Nanobody edits against small nuclear ribonucleoprotein E

The target is small nuclear ribonucleoprotein E, one of the Sm proteins at the core of spliceosomal particles. The sequence used here is: MLQSVLLLCFSLSAVLQNLIFRYLQNRSRIQVWLYEQVNMRIEGCIIGFDEYMNLVLDDAEEIHSKTKSRKQLGRIMLKGDNITLLQSVSN

The binder is a 120-residue nanobody that starts as: EVQLVESGGGLVQAGGSLRLSCAASGFTIGSASTYWYRQAPGKEREWVAAITSGGKTFYADSVKGRFTISRDNSKNTVYLQMNSLKPEDTAVYYCNVLYPLSPNDIPDYWGQGTQVTVSS

The two are predicted to dock like this:
């Protein structure tokens, strides 16, 4: 199963669209890497998206890579132009 | 006040068609993505279809080719045209909108649901 997809911030391919739909449909928890944020990532469940790859995550957490500390963020929207990578946490 | 009202559900024979409506008030439905979900008794709610603010449409594999989501901005309404209905399509159908007010304030709105029953 494809676990990760590199996103281009101004376009969405059919492969990326299908992956996001599968995450939405399966209620998968994902990790999101952000542009210029190498020391942390966001984890949460996708509950919404649009054609610009803006994502709404529920039960979101900010995860610091080295300390492994987690900060609860609740429900957040991530701007698609800041997203570099999506990855499933479960399996 | 924001409100979503589904309508158009009912009892239909297998192979038949129904058109569901999700009428919005208190906001412009085309400004956000709209989602259709369904929930059968004893099962978890499942995603069915989506239409984005830009008008792109997406479907679950189980309904692709049979269901069509559309939007009429002049009526502030999203539709789900359901063709070739099967008994396994029996469920309460809900529309849902996520409306980001800010990156940290994203209220979601749900309609009350409309029952669809497909008899064999």
């Amino acid at each position: 199963m494809l676990q990760s997809v590199l996103l281009l911030c101004f376009s969405l391919s059919a492969v990326l669209q299908n992956l996001i739909f599968r995450y939405l449909q399966n209620r998968s928890r994902i990790q999101v890497w952000l542009y210029e944020q190498v020391n942390m990532r966001i984890e949460g469940c996708i509950i919404g998206f649009d054609e610009y790859m803006n994502l709404v995550l529920d039960d979101a957490e900010e995860i610091h890579s080295k300390t492994k500390s987690r900060k609860q963020l609740g429900r957040i929207m991530l701007k698609g132009d800041n997203i570099t990578l999506l990855q499933s946490v479960s399996n | 006040e924001v409100q979503l009202v589904e309508s158009g559900g009912g009892l239909v024979q297998a192979g038949g068609s129904l058109r569901l409506s999700c009428a919005a008030s208190g906001f412009t439905i085309g400004s956000a993505s709209t989602y259709w979900y369904r929930q059968a008794p004893g099962k978890e709610r499942e995603w069915v279809a989506a239409i984005t603010s830009g008008g792109k449409t997406f479907y679950a594999d189980s309904v692709k080719g049979r269901f069509t989501i559309s939007r009429d901005n002049s009526k502030n309404t999203v539709y789900l045209q359901m063709n070739s209905l099967k008994p396994e399509d029996t469920a309460v159908y809900y529309c849902n909108v996520l409306y980001p007010l800010s990156p940290n304030d994203i209220p979601d709105y749900w309609g009350q649901g409309t029952q669809v029953t497909v008899s064999s």

The site on the target spans a helical face (Gln17, Phe21, Leu24, Gln25), strand residues (Ile47 to Asp50, Val56, Ile76, Met77) and loop residues (Arg27, Glu51, Arg75). Numbering is sequential along each chain, without an antibody scheme. All structures and changes in binding are computational predictions, with no measurement to confirm them. Each step edits the nanobody and is compared with the baseline, the best design up to that point.

Step 1 is F58I+N104W. In CDR2, Phe58 rests against the target's Gln17, Phe21 and Phe49, while Asn104 in CDR3 grazes its Arg75 and Ile76. Computed binding is about unchanged, and the baseline stays. Ile58 keeps the aromatic partners but loses Gln17, and Trp104 remains peripheral. An aliphatic side chain can apparently cover this hydrophobic patch too.

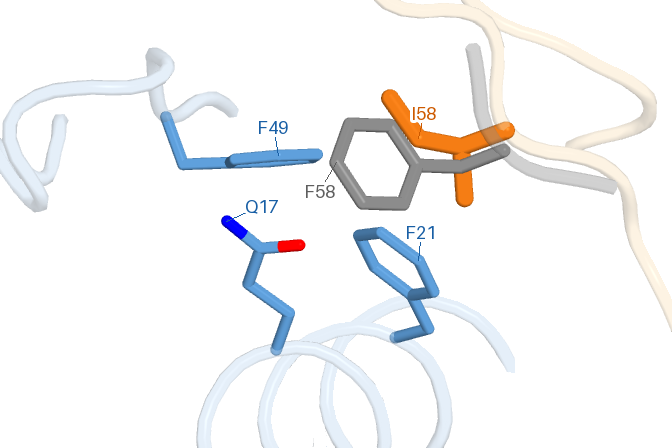
F58I beside the target's Gln17, Phe21 and Phe49, with the old side chain gray, the new one orange and target residues blue. The close-ups each come from a single predicted structure, whose polar contacts are dashed; the text goes by what most predictions agree on, which may be fewer bonds.

Step 2 tries T52K+G54H in CDR2. Thr52 packs against the target's Asp50 and hydrogen bonds to its Glu51, which the Gly54 backbone also bonds to. The variant underperforms badly in silico and is dropped. No reliable pose emerges. Lysine might seem a natural partner for an acidic patch, but a close-fitting turn may have no room for one or both larger residues.

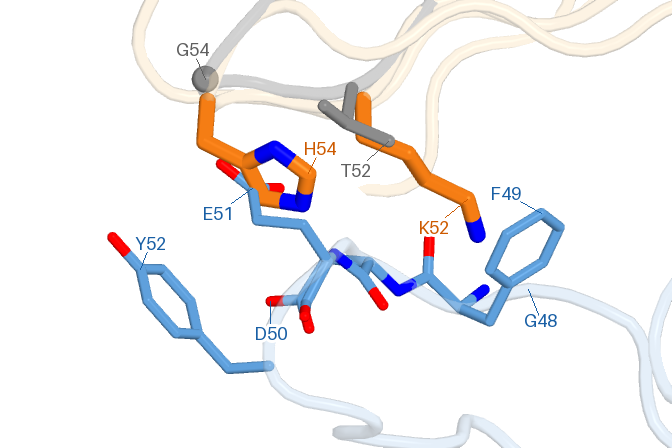
T52K+G54H overlaid on the earlier pose, near the target's Phe49, Asp50 and Glu51.

Step 3, Y99R+P103W, is in CDR3. Tyr99 has no lasting target contact, and Pro103 makes a backbone-to-backbone hydrogen bond with the target's Met77. Computed binding goes up, making this the baseline. Trp103 keeps that bond and adds packing on the target's Ile76, although Phe58 slips off the target's Phe21. Arg99 stays out of contact. The added hydrophobic cover is a plausible cause, but the edits are not separated.

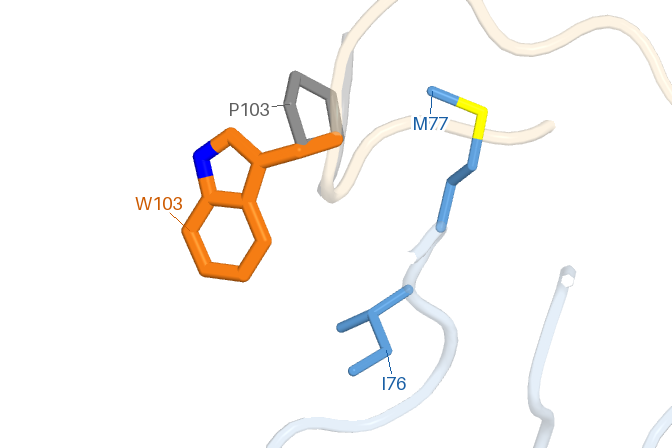
P103W with the target's Ile76 and Met77.

Step 4 makes K56Y+D108S. The nanobody's Lys56 brushes the target's Gln17 and Glu51, and Asp108 packs and forms a salt bridge with the target's Arg75. The pair outperforms in silico and is carried forward. Tyr56 lies against Glu51, while Ser108 only skims Arg75. Elsewhere, Tyr35 gains packing on the target's Phe49, the Trp47 backbone bonds to its Gln25, and Phe58 regains its Phe21. The salt bridge seems dispensable, perhaps because exposed ion pairs gain little over contact with water.

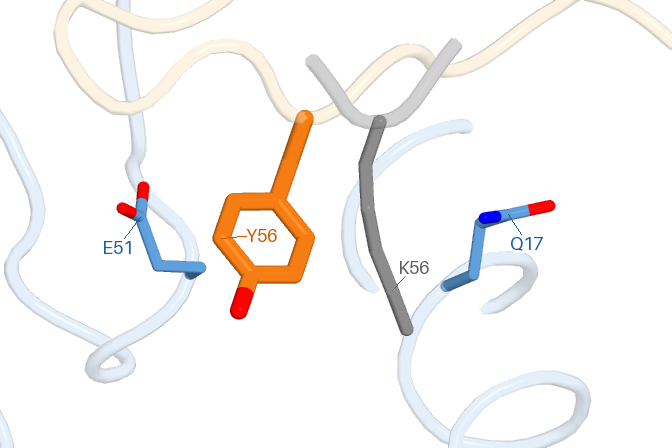
K56Y near the target's Gln17 and Glu51.

Step 5 combines G54D+Y56L+S108P. Gly54 now just reaches the target's Glu51, Tyr56 packs on it, and Ser108 grazes the target's Arg75. Computed binding goes down sharply, so the baseline holds. The pose shifts: Pro108 meets the target's Ile47 and bonds to Arg75 through its backbone, but Asp54 and Leu56 are off Glu51. Tyr35 trades packing on the target's Phe49 for its Phe21 and Leu24. An aspartate near the acidic patch may be repelled, though any of these edits could move the nanobody.

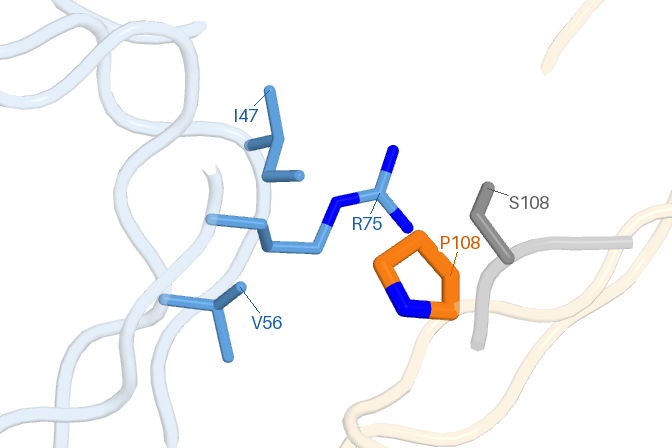
S108P among the target's Ile47, Val56 and Arg75.

Step 6 is F58D alone, replacing the ring that sits on the target's Phe21 and Phe49. It underperforms by a wide margin in silico and is discarded. The model cannot place the nanobody with confidence. Since isoleucine was tolerated here, the likely problem is a short, charged group that would have to shed water against a nonpolar surface.

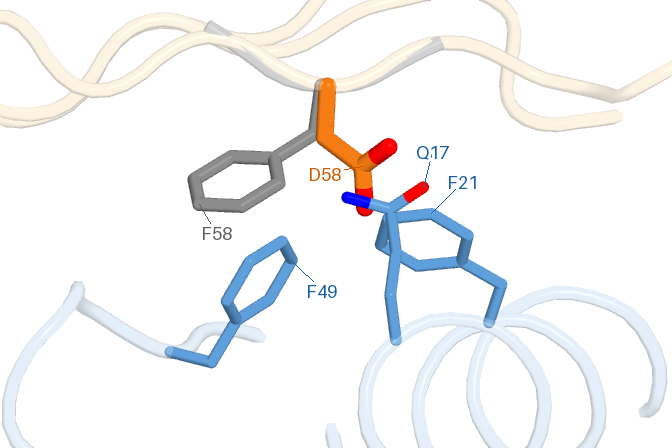
F58D superimposed on the earlier pose, with the target's Gln17, Phe21 and Phe49.

Step 7, Y56K+W103P, restores two starting residues. Tyr56 lies on the target's Glu51, and Trp103 covers its Ile76 while bonding to the Met77 backbone. Computed binding goes down, and the baseline keeps both rings. Lys56 still packs on Glu51 and Pro103 retains the backbone bond, but the Ile76 contact disappears, which may account for the drop.

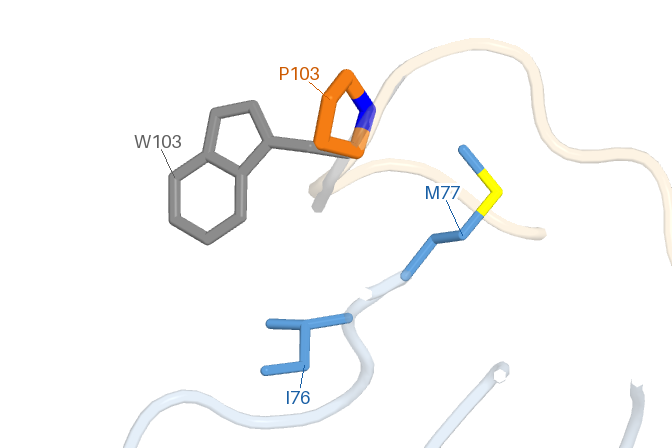
W103P next to the target's Ile76 and Met77.

Step 8 tests Y56L+W103P, changing the same residues that contact the target's Glu51, Ile76 and Met77. This version also underperforms in silico and is set aside. Leu56 packs on Glu51 and the Gly54 backbone bonds to it, but Pro103 again leaves Ile76 uncovered. Tyr35 loses its packing on the target's Phe49, and Trp47 its bond to the target's Gln25. The shared edit points toward Trp103 mattering, although both variants also remove the ring at nanobody position 56.

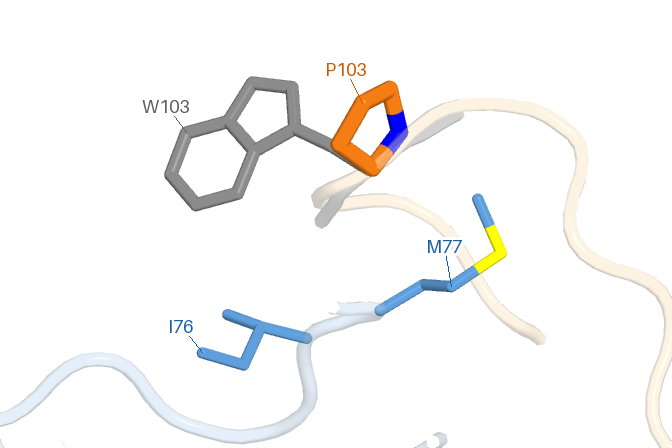
W103P shown against the target's Ile76 and Met77.

Step 9 brings Y59G+W103K+I106V. Tyr59 has no stable contact, Trp103 meets the target's Ile76 and Met77, and Ile106 nestles among the target's Val56, Arg75, Ile76 and Met77, with a backbone bond to Arg75. Computed binding goes down, leaving the baseline as it is. Val106 keeps those contacts, Gly59 grazes the target's Phe21, and Lys103 holds only the backbone bond. The bond from Trp47 to the target's Gln25 also goes. Lost cover on Ile76 is again a suspect, as is a looser fit from valine.

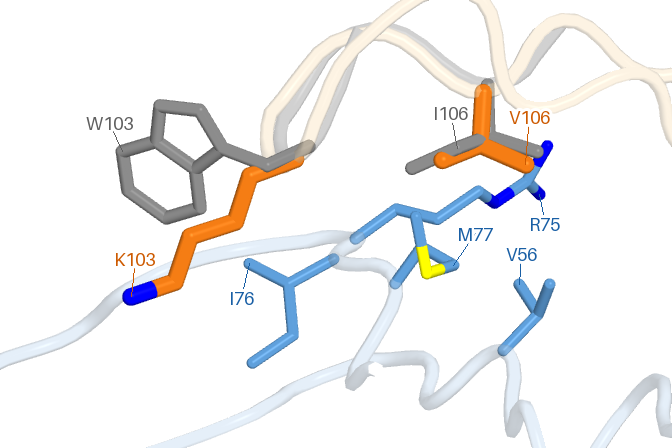
I106V and W103K with the target's Val56, Arg75, Ile76 and Met77.

Step 10 is S33L+P100Y+N104V. Ser33 in CDR1 lightly touches the target's Phe49, Pro100 packs on its Met77, and Asn104 skims its Arg75 and Ile76. The variant underperforms in silico and is not kept. Leu33 packs on the target's Asp50, Tyr100 reaches both its Val56 and Met77, and Val104 stays marginal. The added contacts do not explain the drop, though leucine might be keeping water from a carboxylate.

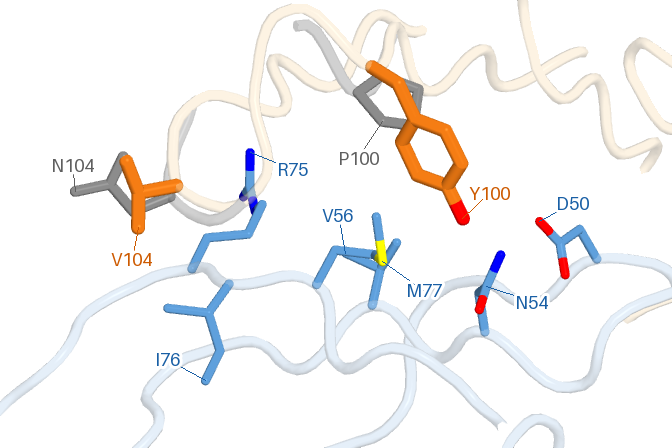
P100Y and N104V near the target's Asp50, Val56, Ile76 and Met77.

Step 11 pairs F58L+S108R. Phe58 covers the target's Phe21 and Phe49, and Ser108 sits at the fringe of its Arg75. Computed binding holds roughly level, so the baseline remains. Leu58 keeps only Phe49, while Tyr56 picks up the target's Gln17 and Thr52 gains packing on Phe49. Arg108 packs on the target's Ile47 and Arg75 but approaches its positively charged Arg27. Gains and costs may cancel.

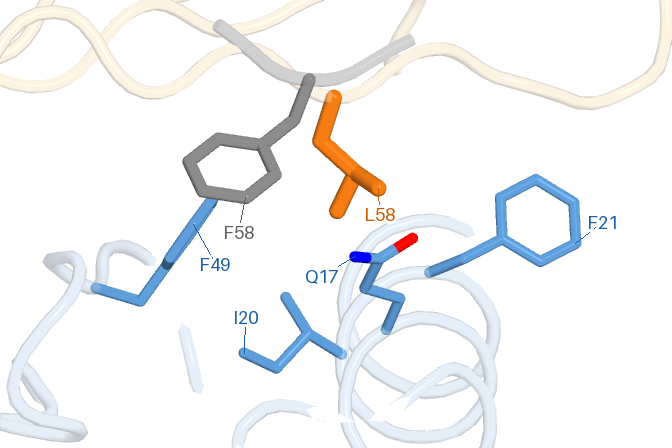
F58L facing the target's Gln17, Ile20, Phe21 and Phe49.

Step 12 introduces Y35N+N104G. Tyr35 in CDR1 lies over the target's Gly48 and Phe49 and hydrogen bonds to the Phe49 backbone, whereas Asn104 hardly meets its Arg75 and Ile76. Computed binding goes down steeply, and the edits are dropped. There is no dependable pose to inspect. Asparagine is probably too short to replace the tyrosine's packing and bond, though glycine could also loosen CDR3.

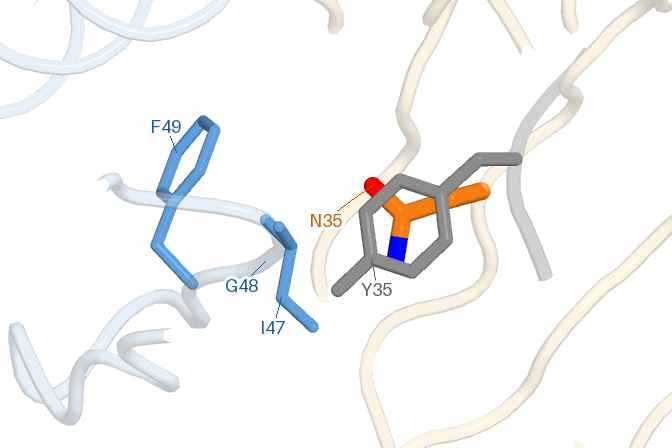
Y35N by the target's Ile47, Gly48 and Phe49.

Step 13 makes the single edit P100I, where proline packs on the target's Met77. It outperforms in silico and becomes the baseline. Ile100 packs on the target's Val56, and in later models on Met77 as well. The gain belongs to this edit, probably because a branched aliphatic side chain fits the hydrophobic strand surface well.

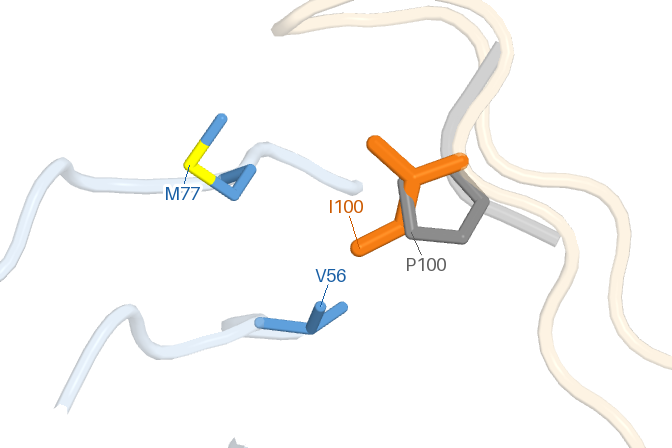
P100I with the target's Val56 and Met77.

Step 14 is Y35F+G54Q+S108F. Tyr35 covers the target's Gly48 and Phe49 and bonds to the Phe49 backbone, while Gly54 and Ser108 only brush the target's Glu51 and Arg75, respectively. In silico the variant underperforms heavily, and the baseline stands. No trustworthy pose results. Phenylalanine lacks the hydroxyl for that bond, and glutamine may crowd the CDR2 turn, but neither effect is isolated.

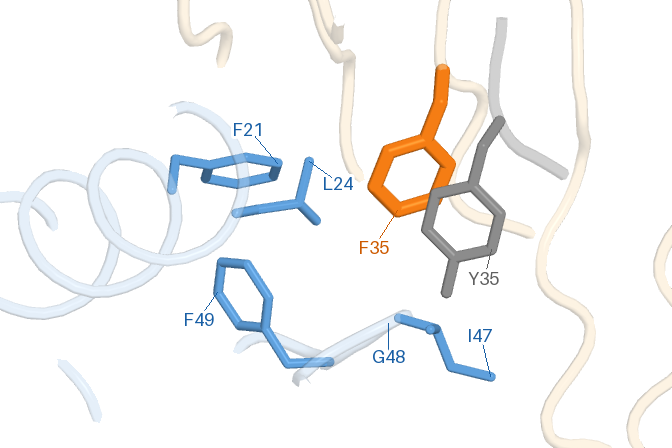
Y35F near the target's Phe21, Leu24, Gly48 and Phe49.

Step 15 tries F58W+W103M. Phe58 rests on the target's Phe21 and Phe49, and Trp103 engages its Ile76 and Met77. Computed binding goes down, so neither edit is retained. Trp58 adds the target's Glu51 and Gln17, hydrogen bonding to the latter. Met103 keeps the backbone bond but packs on the target's Met77 and Lys79 instead of Ile76, and Arg45 loses a backbone bond to the target's Arg27. The extra reach may not make up for uncovering Ile76.

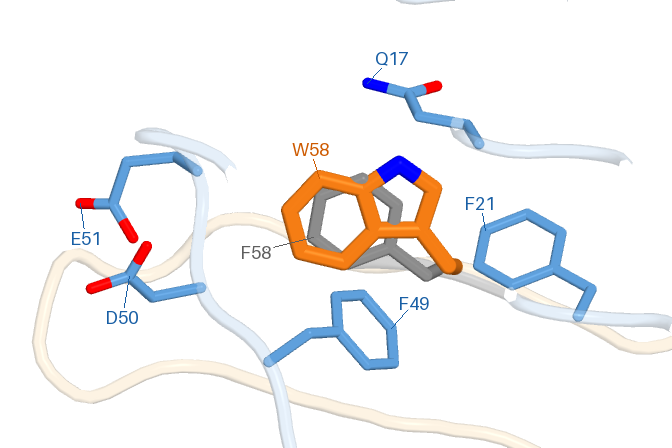
F58W among the target's Gln17, Phe21, Phe49 and Glu51.

Step 16 applies A50I+I106Q. Ala50 in CDR2 sits against the target's Phe49, and Ile106 fills the space by its Val56, Arg75, Ile76 and Met77. Computed binding goes far down, and the variant is discarded. Its placement is too uncertain to read. Isoleucine could crowd Phe49, and glutamine would put a polar amide into a largely nonpolar spot, so either might be responsible.

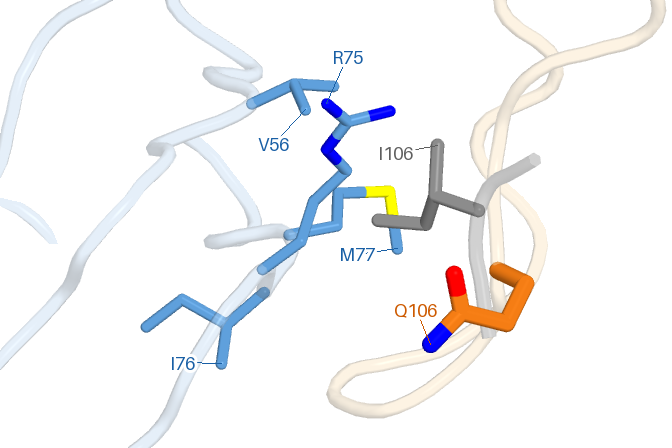
I106Q with the target's Val56, Arg75, Ile76 and Met77.

Step 17 edits CDR2 with Y56F+T57P+Y59I. Tyr56 packs on the target's Glu51, while Thr57 and Tyr59 make no consistent contact. The combination outperforms in silico and takes over as the baseline. Phe56 still lies on Glu51, so the hydroxyl appears unnecessary, and Pro57 and Ile59 stay off the target. These contacts do not explain the gain, though proline might stiffen the loop.

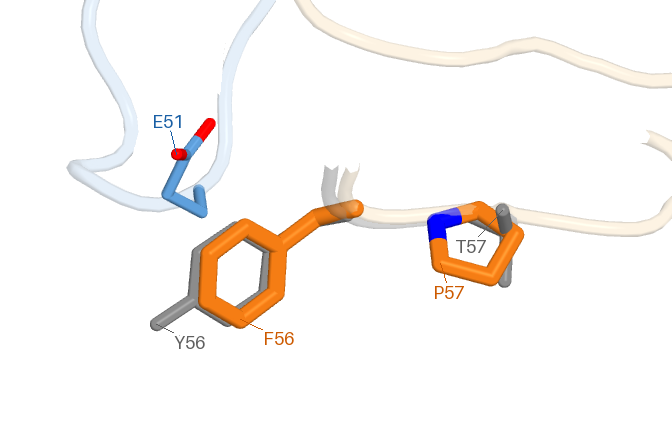
Y56F and T57P near the target's Glu51.

Step 18 is I100R+W103P. Ile100 packs on the target's Val56 and Met77, and Trp103 covers its Ile76 and bonds to the Met77 backbone. Computed binding goes down a long way, and the baseline is unchanged. Arg100 forms a salt bridge with the target's Asp50 and keeps Met77 but leaves Val56. Pro103 loses both Ile76 and the backbone bond. The ion pair seems a poor trade for that grip on the strands.

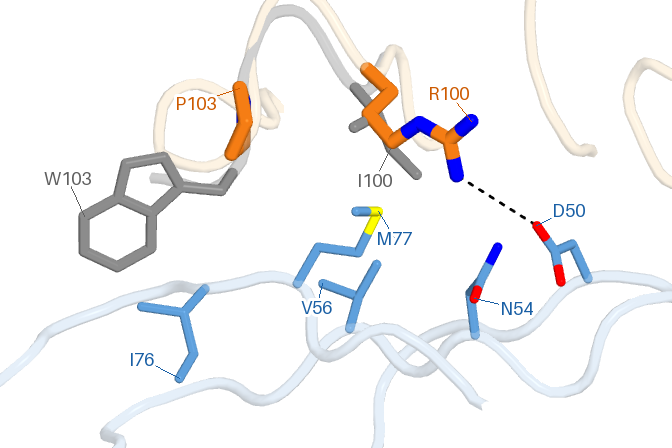
I100R and W103P with the target's Asp50, Val56, Ile76 and Met77.

Step 19 combines F58H+I100Y+I106M. Phe58 contacts the target's Gln17, Phe21, Phe49 and Glu51. Ile100 and Ile106 share the target's Val56 and Met77, with Ile106 also on its Arg75 and Ile76. The variant underperforms greatly in silico and is not adopted. His58 keeps only the aromatic partners, and Tyr100 bonds to the Phe49 backbone but leaves Val56. Met106 retains its contacts, yet Trp103 comes off Ile76. A more polar residue at 58 and disturbed CDR3 packing may both contribute.

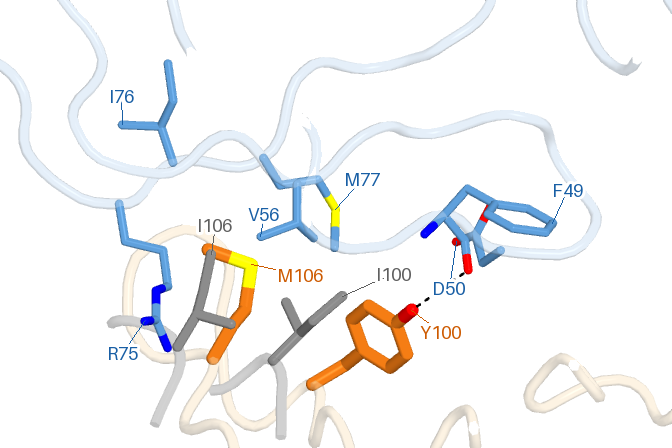
I106M and I100Y near the target's Phe49, Val56, Ile76 and Met77.

The best design is the one from step 17, carrying K56F+T57P+Y59I+Y99R+P100I+P103W+D108S relative to the start. It far outperforms the starting nanobody in silico, with moderate confidence in the modelled interface. Its sequence is: EVQLVESGGGLVQAGGSLRLSCAASGFTIGSASTYWYRQAPGKEREWVAAITSGGFPFIADSVKGRFTISRDNSKNTVYLQMNSLKPEDTAVYYCNVLRILSWNDIPSYWGQGTQVTVSS

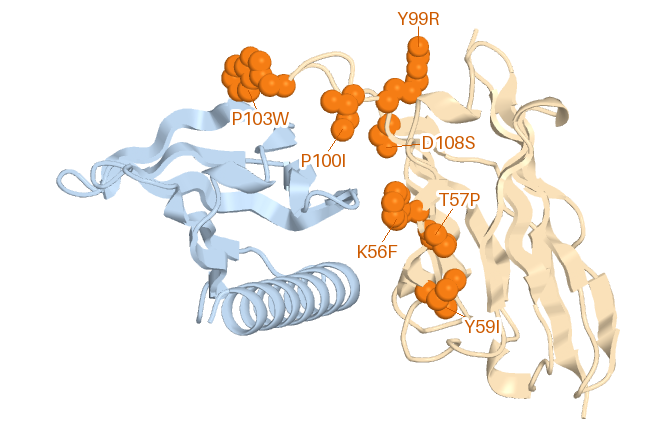
The whole final complex, with the target pale blue, the nanobody pale orange and side chains that differ from the start as orange spheres.

The predictions favor covering two hydrophobic areas of this target while keeping hydrogen bonds to its backbone. Around the target's Phe21 and Phe49, they favor the nanobody's Tyr35 with its hydroxyl, a small Ala50 and a hydrophobic residue at 58, where Phe is retained and Ile and Leu appear tolerated. Framework Trp47, never edited, covers the neighboring helix. On the target's Val56, Ile76 and Met77, they favor aliphatic Ile100 and Ile106 and a large Trp103, alongside the untested Leu98, with backbone bonds from 103 to the target's Met77 and from 106 to its Arg75. Beside the target's Asp50 and Glu51, they favor compact Thr52 and Gly54 and an aromatic ring at nanobody position 56.

The predictions argue against charged or polar replacements on the hydrophobic areas, added bulk in the CDR2 turn, and giving up packing to gain a salt bridge. Only F58D and P100I were tested alone, so the other preferences are inferences from combined edits.